The target was a WbuC-family cupin fold metalloprotein from Pseudoalteromonas.

Target sequence: MTNVFFNDQNTIAFDQAGIAHLKEVAHTHPQKCARFCLHHDNQAGVQEMLLVMHRDSRFAPHRHPNYKSESIHIVEGKIGMSVFDQSGQVTQLNVLAPNARFLFRLEGGTWHLPIALSEWVVFHEVFHGPYNKENDVESLVHYQSEAAINSLYNQLISQFKEMESNE

Starting nanobody, numbered sequentially along the chain: QVQLQESGGGLVQAGGSLRLSCAASGTTFSTNSMGWYRQAPGKQREWVAGITSSGIKFYADFVKGRFTISRDNAKNTVFLQMNSLKPEDTAVYYCNRIAPPDKEKDDPWGKGTQVTVSS

This is the structural model for those sequences.
């Protein structure tokens, strides 16, 4: 089941029709997400993609190697961005949205987890390439089971909801 | 009402090439994302490639650079250039509109065009 696509053109102007297709793929995919890589393959020195994520998507907090920074630009919807310490505790919470705080950048080695706070989120992600599937994503050990991840999401959604109510 | 006519299929040896065409009649071809699908005997229809109204192209994993989708909006036509064909590519090929994820898909299928790849 394909949910990662690669651009094959020299230039590309991504648009709402492309986003609609990614949402269709994400809706039916078990991961509830889909990616369009604007670069051609995993060897590109700059890895950059549009990521579409449904509210039901679930991922573990993760980090990248110390030399691989990452930036995220929100295109549509609302993201709750959480940062963790090595012990698994949340140390930062940020809400990202297109007409507010729309850019988030992190150094490599930073434990983080973006979650959808709207039915759909769309963001542009850029990080240092080349991409190595085995080495470039490390999952936080405290959140390895489905039960632990679901509990974390319930906690985070509640915390983000409370933050927005107090603003 | 949209009507779709696929053409360009045929019998070809492994490693060969075919160019499929899909002529759409009816409304609003130029504003819709279009896709190619295929169905082998006894199997479910599967998506092969897609192209947005603006020309953004998507391919299934099994294509692996062998096929190229394109469109000519002035002629309401979508194409599939198939190279390095394999026996596993033997199927009836269909085109259709790719509907948005939050809309019901009620578009009729065309008759399709048979592609047969001999070993």
């Amino acid at each position: 089941m394909t949910n990662v696509f690669f651009n094959d053109q020299n230039t590309i102007a991504f648009d709402q029709a492309g986003i609609a297709h990614l949402k269709e793929v994400a809706h039916t995919h078990p991961q509830k997400c889909a990616r369009f890589c604007l670069h051609h393959d995993n060897q590109a020195g700059v890895q950059e993609m549009l990521l579409v994520m449904h509210r039901d998507s679930r991922f573990a907090p993760h980090r990248h190697p110390n030399y691989k920074s990452e930036s995220i630009h929100i295109v549509e919807g609302k993201i709750g961005m959480s940062v963790f310490d090595q012990s698994g505790q949340v140390t930062q919470l940020n809400v990202l949205a297109p007409n507010a705080r729309f850019l988030f950048r992190l150094e490599g080695g930073t434990w983080h987890l973006p979650i959808a706070l709207s039915e759909w989120v769309v963001f542009h992600e850029v990080f240092h390439g080349p991409y190595n599937k085995e080495n470039d994503v490390e999952s936080l050990v405290h959140y390895q089971s489905e039960a632990a991840i679901n509990s974390l999401y319930n906690q985070l959604i509640s915390q983000f909801k409370e933050m927005e109510s107090n603003e | 009402q949209v009507q779709l006519q696929e053409s360009g299929g045929g019998l070809v040896q492994a490693g060969g090439s075919l160019r499929l065409s899909c002529a759409a009649s009816g409304t609003t071809f130029s504003t819709n994302s279009m896709g190619w699908y295929r169905q082998a005997p006894g199997k479910q229809r599967e998506w092969v490639a897609g192209i947005t109204s603006s020309g953004i192209k998507f391919y299934a994993d099994f294509v692996k650079g062998r096929f190229t989708i394109s469109r000519d909006n002035a002629k309401n036509t979508v194409f599939l250039q198939m190279n390095s064909l394999k026996p596993e590519d033997t199927a009836v090929y269909y085109c259709n509109r790719i509907a948005p994820p939050d809309k019901e898909k009620d578009d009729p299928w065309g008759k399709g065009t048979q592609v047969t790849v001999s070993s």

All structures and outcomes described here were predicted by computation, and none was measured.

## Mutant 1: Y59G

Predicted affinity for the target decreased sharply after Y59G, and the starting nanobody remained the working design. Tyr59, in CDR2, had only grazed the target's Thr2, Phe5 and Asp8, yet with glycine there the complex could not be modelled reliably. Such light contacts hardly explained the loss, and the flexibility of glycine may have unsettled this part of the binder.

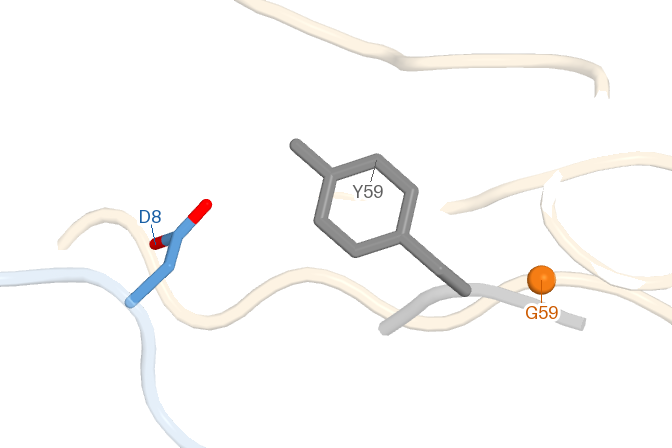
Y59G beside the target's Asp8, with the old side chain in gray, the new in orange and target residues in blue. Throughout, dashed lines are the polar contacts of just the one model drawn; the discussion ignores those that don't recur across predictions.

## Mutant 2: K57R

K57R was predicted to be a stronger binder and became the working design. Lys57 of CDR2 had brushed the target's Asp8, Gln9 and Phe36, whereas arginine formed a salt bridge with Asp8 and lay against Gln9. Its longer reach and broad guanidinium group probably suited the carboxylate better. Nearby, the binder's Tyr59 settled against Asp8, while Ile56 lost contact with the target's Ile12.

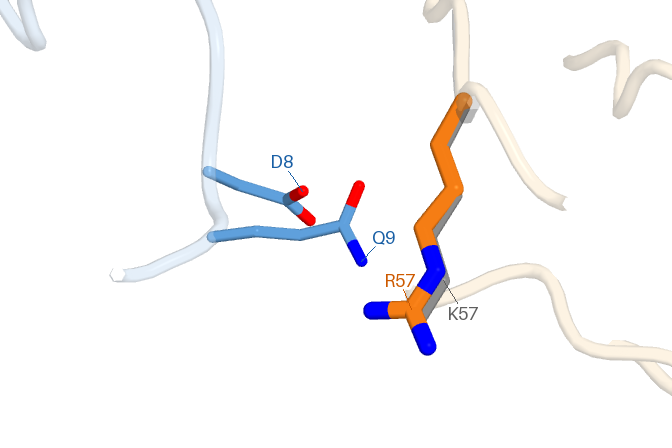
K57R with the target's Asp8 and Gln9.

## Mutant 3: I98L

Computed affinity after I98L stood above that of the working design, and the mutation was kept. Both isoleucine and leucine at this CDR3 position rested on His21 of the target's helix, and the binder's Ile56 regained its contact with Ile12. Leucine branches farther from the backbone and may have fitted the histidine ring more comfortably, though the contacts did not establish this.

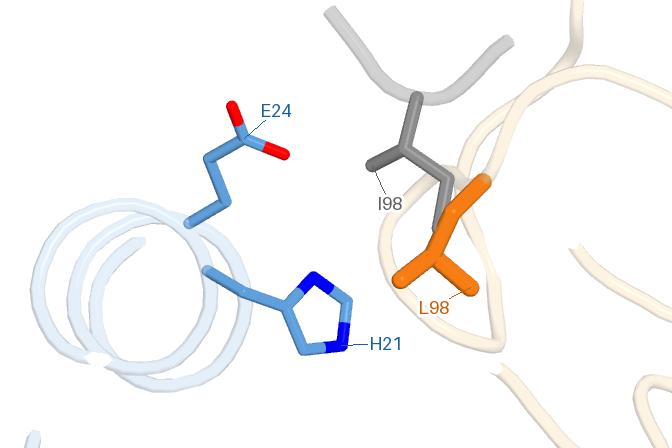
I98L with the target's His21 and Glu24.

## Mutant 4: R57K

In terms of predicted binding, the reversion R57K was a step backward, so arginine stayed. Lysine still lay against the target's Gln9 but made no salt bridge with Asp8, and a new contact between the binder's Pro101 and the target's Val25 did not compensate. Positive charge alone was apparently insufficient at this position.

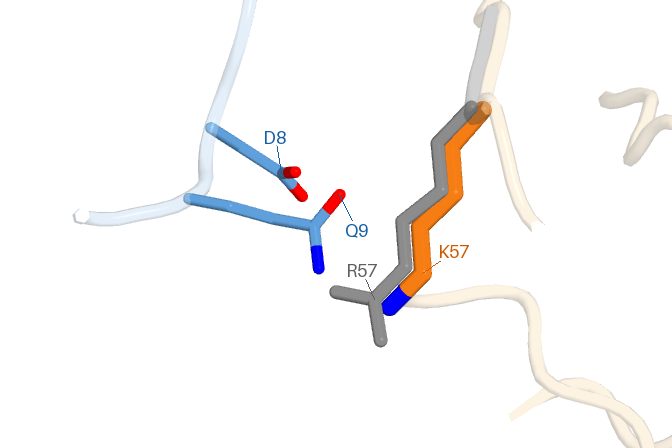
R57K with the target's Asp8 and Gln9.

## Mutant 5: R57G

Per the model, R57G probably impaired recognition of the target severely, and it was discarded. Glycine could supply neither the salt bridge to the target's Asp8 nor the contact with Gln9, and no dependable binding mode emerged. Since lysine had cost less, the long side chain seemed to contribute even without the bridge, perhaps also by keeping CDR2 less flexible.

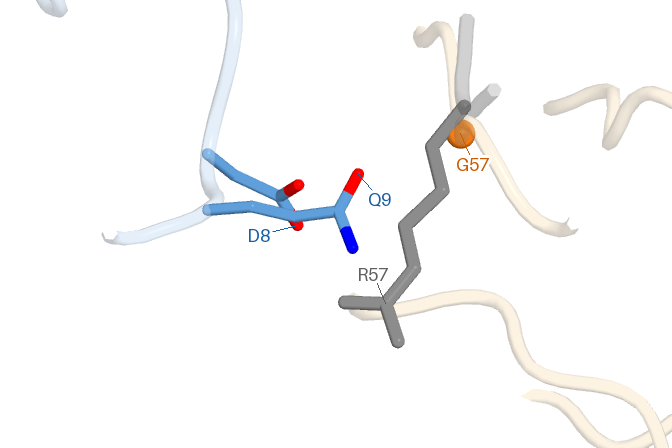
R57G laid onto the working design's pose, with the target's Asp8 and Gln9.

## Mutant 6: I56H

Modelled affinity fell steeply following I56H, and Ile56 was retained. This CDR2 residue had nestled among the target's Ile12, Phe14 and Phe36, whereas the histidine mutant could not be placed with confidence. A flat, polar imidazole was probably a poor match for a hydrophobic patch that offered little to replace its hydrogen bonds with water.

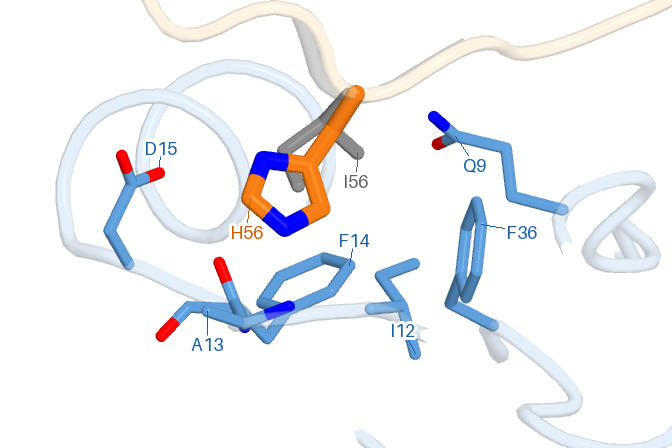
I56H laid onto the working design's pose, with the target's Gln9, Ile12, Ala13, Phe14, Asp15 and Phe36.

## Mutant 7: T52Y and I56A

The double mutant T52Y and I56A was predicted to be a far weaker binder, and neither mutation was kept. In CDR2, Thr52 had touched Ala17 of the target's helix and Ile56 had covered Ile12, Phe14 and Phe36, but the mutant gave no trustworthy complex. Tyrosine may have crowded the helix, or alanine may have left the hydrophobic patch unfilled. Their effects could not be separated.

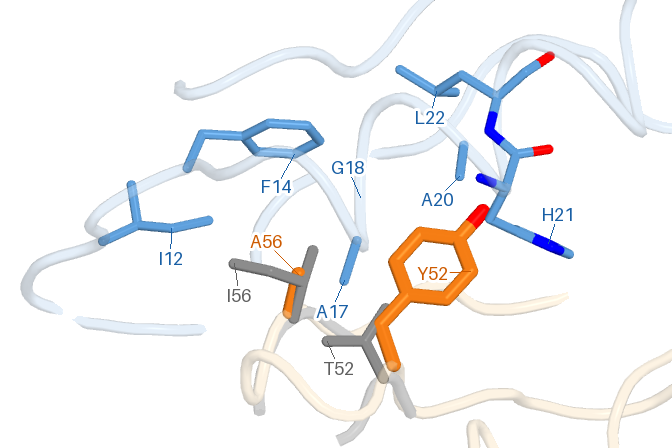
T52Y and I56A laid onto the working design's pose, with the target's Ile12, Phe14, Ala17, Gly18, Ala20, His21 and Leu22.

## Mutant 8: L98M

Predicted affinity after L98M stood about level with that of the working design, which kept its leucine. Methionine leaned on the target's His21 just as leucine had. Both are nonpolar and, unlike isoleucine, unbranched at the beta carbon, which may explain why they served equally.

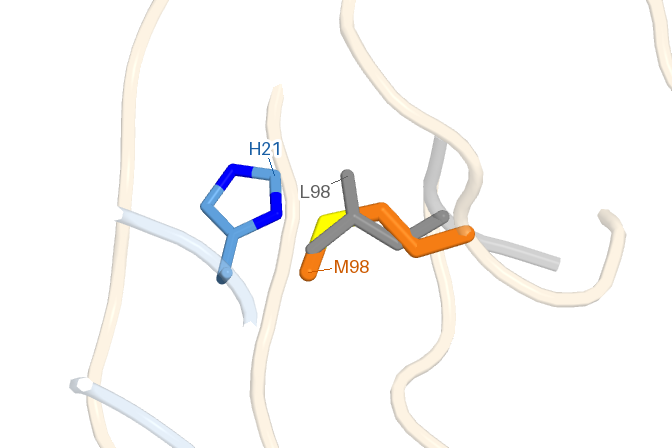
L98M with the target's His21.

## Mutant 9: F58G

F58G was a large step backward in computed binding and was dropped. Phe58 of CDR2 had joined the target's strand residues Phe5 and Phe36 to the helix residues His21 and Leu22. Without the ring, the nanobody adopted a different pose in which Gly58 merely skimmed the target's Val141. The phenylalanine therefore appeared to anchor the binder at this site.

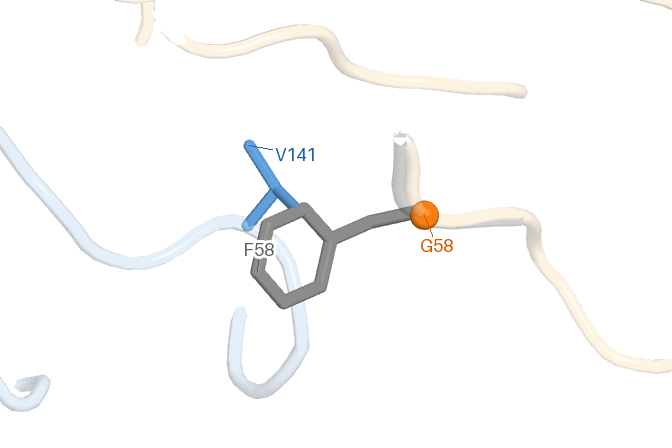
F58G, with the earlier binder laid onto the new pose and the target's Val141 drawn.

## Mutant 10: D102G and K105P

Per the model, D102G and K105P together probably enhanced recognition, and this mutant became the working design. In CDR3, Asp102 had only fleetingly met the target's Thr28, and Gly102, Lys105 and Pro105 had no lasting target contact. The binder's Pro100, however, now rested on the target's Val25. The gain may thus have come from a reshaped loop, though neither mutation could be credited alone.

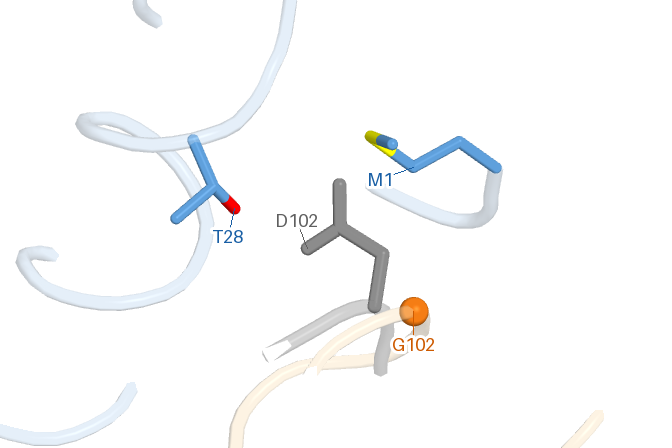
D102G with the target's Met1 and Thr28.

## Mutant 11: P101G

Predicted affinity decreased following P101G, so the proline stayed. Pro101 of CDR3 had lightly touched the target's Met1, Thr2, Phe5, Val25 and Thr28, while glycine grazed only Val25 and Thr28. The neighbouring Pro100 also lost its hold on Val25. The rigid ring at 101 had probably helped to position Pro100 against the helix.

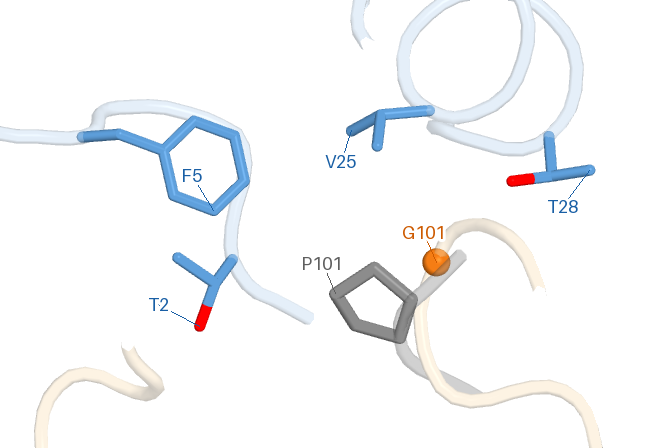
P101G with the target's Thr2, Phe5, Val25 and Thr28.

## Mutant 12: P100F

As a variant of the working design, P100F was a weaker predicted binder and was set aside. Pro100 had sat against both Glu24 and Val25 on the target's helix, but phenylalanine kept only Glu24. The larger side chain brought no new partner, and the loop may have missed the backbone restraint of proline.

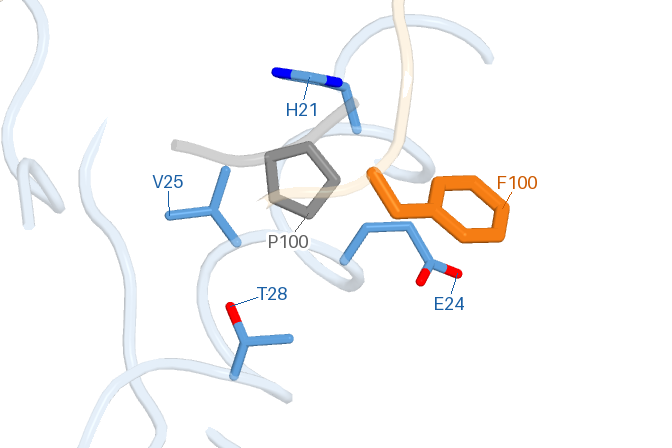
P100F with the target's His21, Glu24, Val25 and Thr28.

## Mutant 13: Y59N

Computed affinity after Y59N was roughly level with that of the working design, and Tyr59 remained. By this stage the tyrosine both hydrogen-bonded to the target's Asp8 and pressed against it, and asparagine preserved only the hydrogen bond. The aromatic ring thus seemed dispensable here, although glycine had not been tolerated in the starting design.

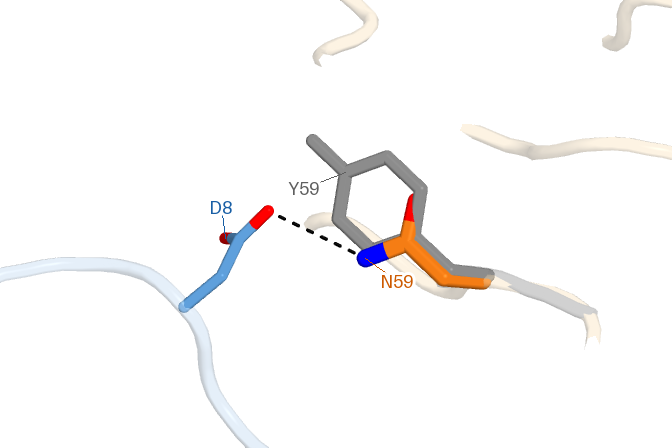
Y59N with the target's Asp8.

## Mutant 14: A99V and P100F

Combining A99V with P100F was a step backward in modelled binding, and both were left behind. Ala99 of CDR3 had brushed the target's His21, whereas valine made no persistent contact. Phe100 reached His21 in addition to Glu24 and Val25, which the proline had touched. Broader contact did not rescue the mutant, suggesting that losing Val25 was not the whole explanation for the result of P100F alone.

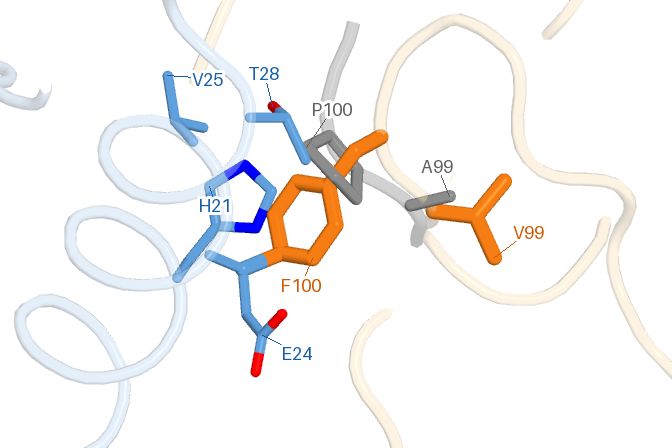
A99V and P100F with the target's His21, Glu24, Val25 and Thr28.

## Mutant 15: P100Y

According to the model, P100Y probably impaired recognition, and Pro100 was again retained. Tyrosine kept the contact with the target's Glu24 but exchanged Val25 for Thr28, farther along the helix. Its hydroxyl found no hydrogen-bonding partner on the target. Like phenylalanine, it may have sat awkwardly in a loop still constrained by Pro101.

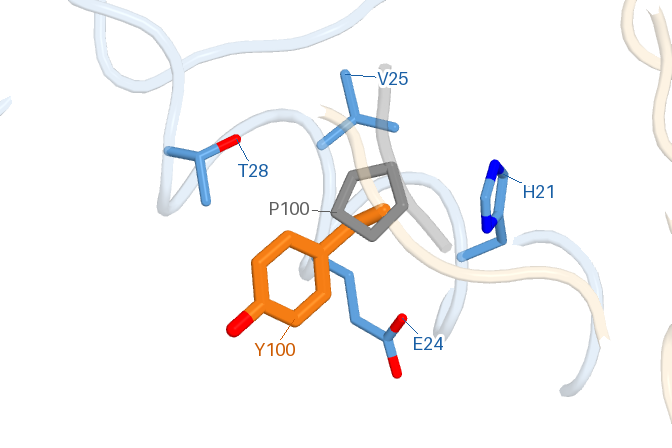
P100Y with the target's His21, Glu24, Val25 and Thr28.

## Mutant 16: L98H

Affinity was predicted to decrease after L98H, which was not carried forward. Histidine maintained leucine's contact with the target's His21 and even added a hydrogen bond to it. That bond may not have repaid the cost of stripping water from a polar ring, in keeping with the better showing of nonpolar leucine and methionine.

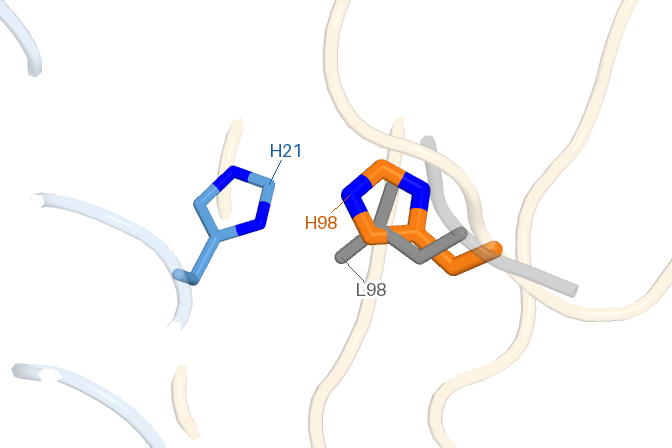
L98H with the target's His21.

## Mutant 17: F58L

F58L was computed to be a weaker binder, so Phe58 stayed. Leucine still met the target's Phe5, His21 and Phe36 but no longer reached Leu22. The penalty was milder than with glycine, suggesting that hydrophobic bulk preserved the pose while the full aromatic ring filled the site better.

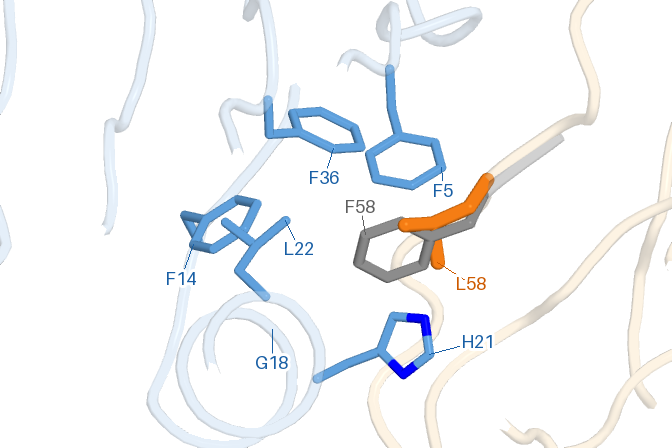
F58L with the target's Phe5, Phe14, Gly18, His21, Leu22 and Phe36.

## Mutant 18: P100F and P101G

Predicted affinity after P100F and P101G together stood about level with that of the working design, which was left unchanged. Phe100 kept proline's contacts with the target's Glu24 and Val25, added His21, and made a backbone hydrogen bond to Glu24. Gly101 only grazed Glu24 and Thr28, while the binder's Ser33 newly touched and hydrogen-bonded to His21. Each mutation had been unfavourable alone, so glycine probably freed the loop to seat the aromatic ring.

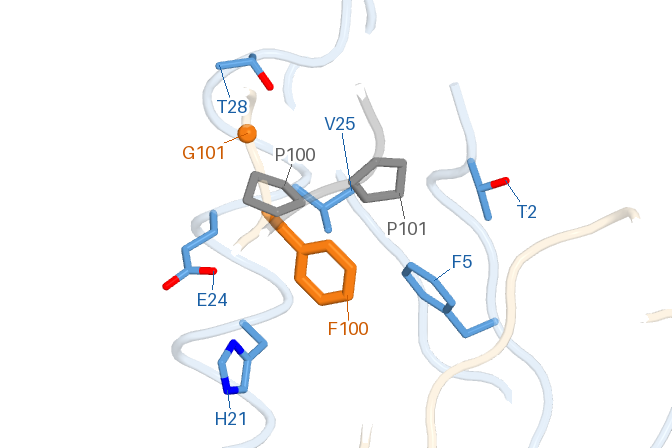
P100F and P101G with the target's Thr2, Phe5, His21, Glu24, Val25 and Thr28.

## The final design and the target's preferences

The best design carried K57R, I98L, D102G and K105P. Its interface was modelled with confidence, and it was predicted to bind far better than the starting nanobody.

Final sequence: QVQLQESGGGLVQAGGSLRLSCAASGTTFSTNSMGWYRQAPGKQREWVAGITSSGIRFYADFVKGRFTISRDNAKNTVFLQMNSLKPEDTAVYYCNRLAPPGKEPDDPWGKGTQVTVSS

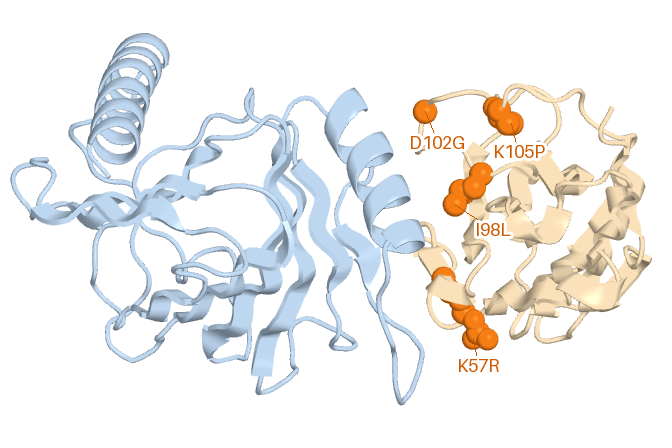
The final complex, with the target in pale blue, the binder in pale orange and side chains that differ from the start as orange spheres.

The predictions favoured an interface built around CDR2, with aromatic Phe58 among the target's Phe5, His21, Leu22 and Phe36, and aliphatic Ile56 against Ile12, Phe14 and Phe36. The target's Asp8 was best met by arginine at binder position 57 and a hydrogen-bonding residue, tyrosine or asparagine, at 59. Supporting contacts, not tested individually, joined the binder's Trp47 to Phe5, Thr52 to Ala17, Ser54 to Asp15 and Lys103 to Thr28.

Along the target's helix, the predictions favoured leucine or methionine at binder position 98 against His21, and Pro100, backed by Pro101, against Glu24 and Val25. Phe100 with Gly101 was an equivalent alternative, and Gly102 with Pro105 helped as a pair, apparently indirectly. They argued against glycine at 57, 58 or 59, lysine at 57, leucine at 58, histidine at 56 or 98, Tyr52 combined with Ala56, and either an aromatic residue at 100 or glycine at 101 on its own.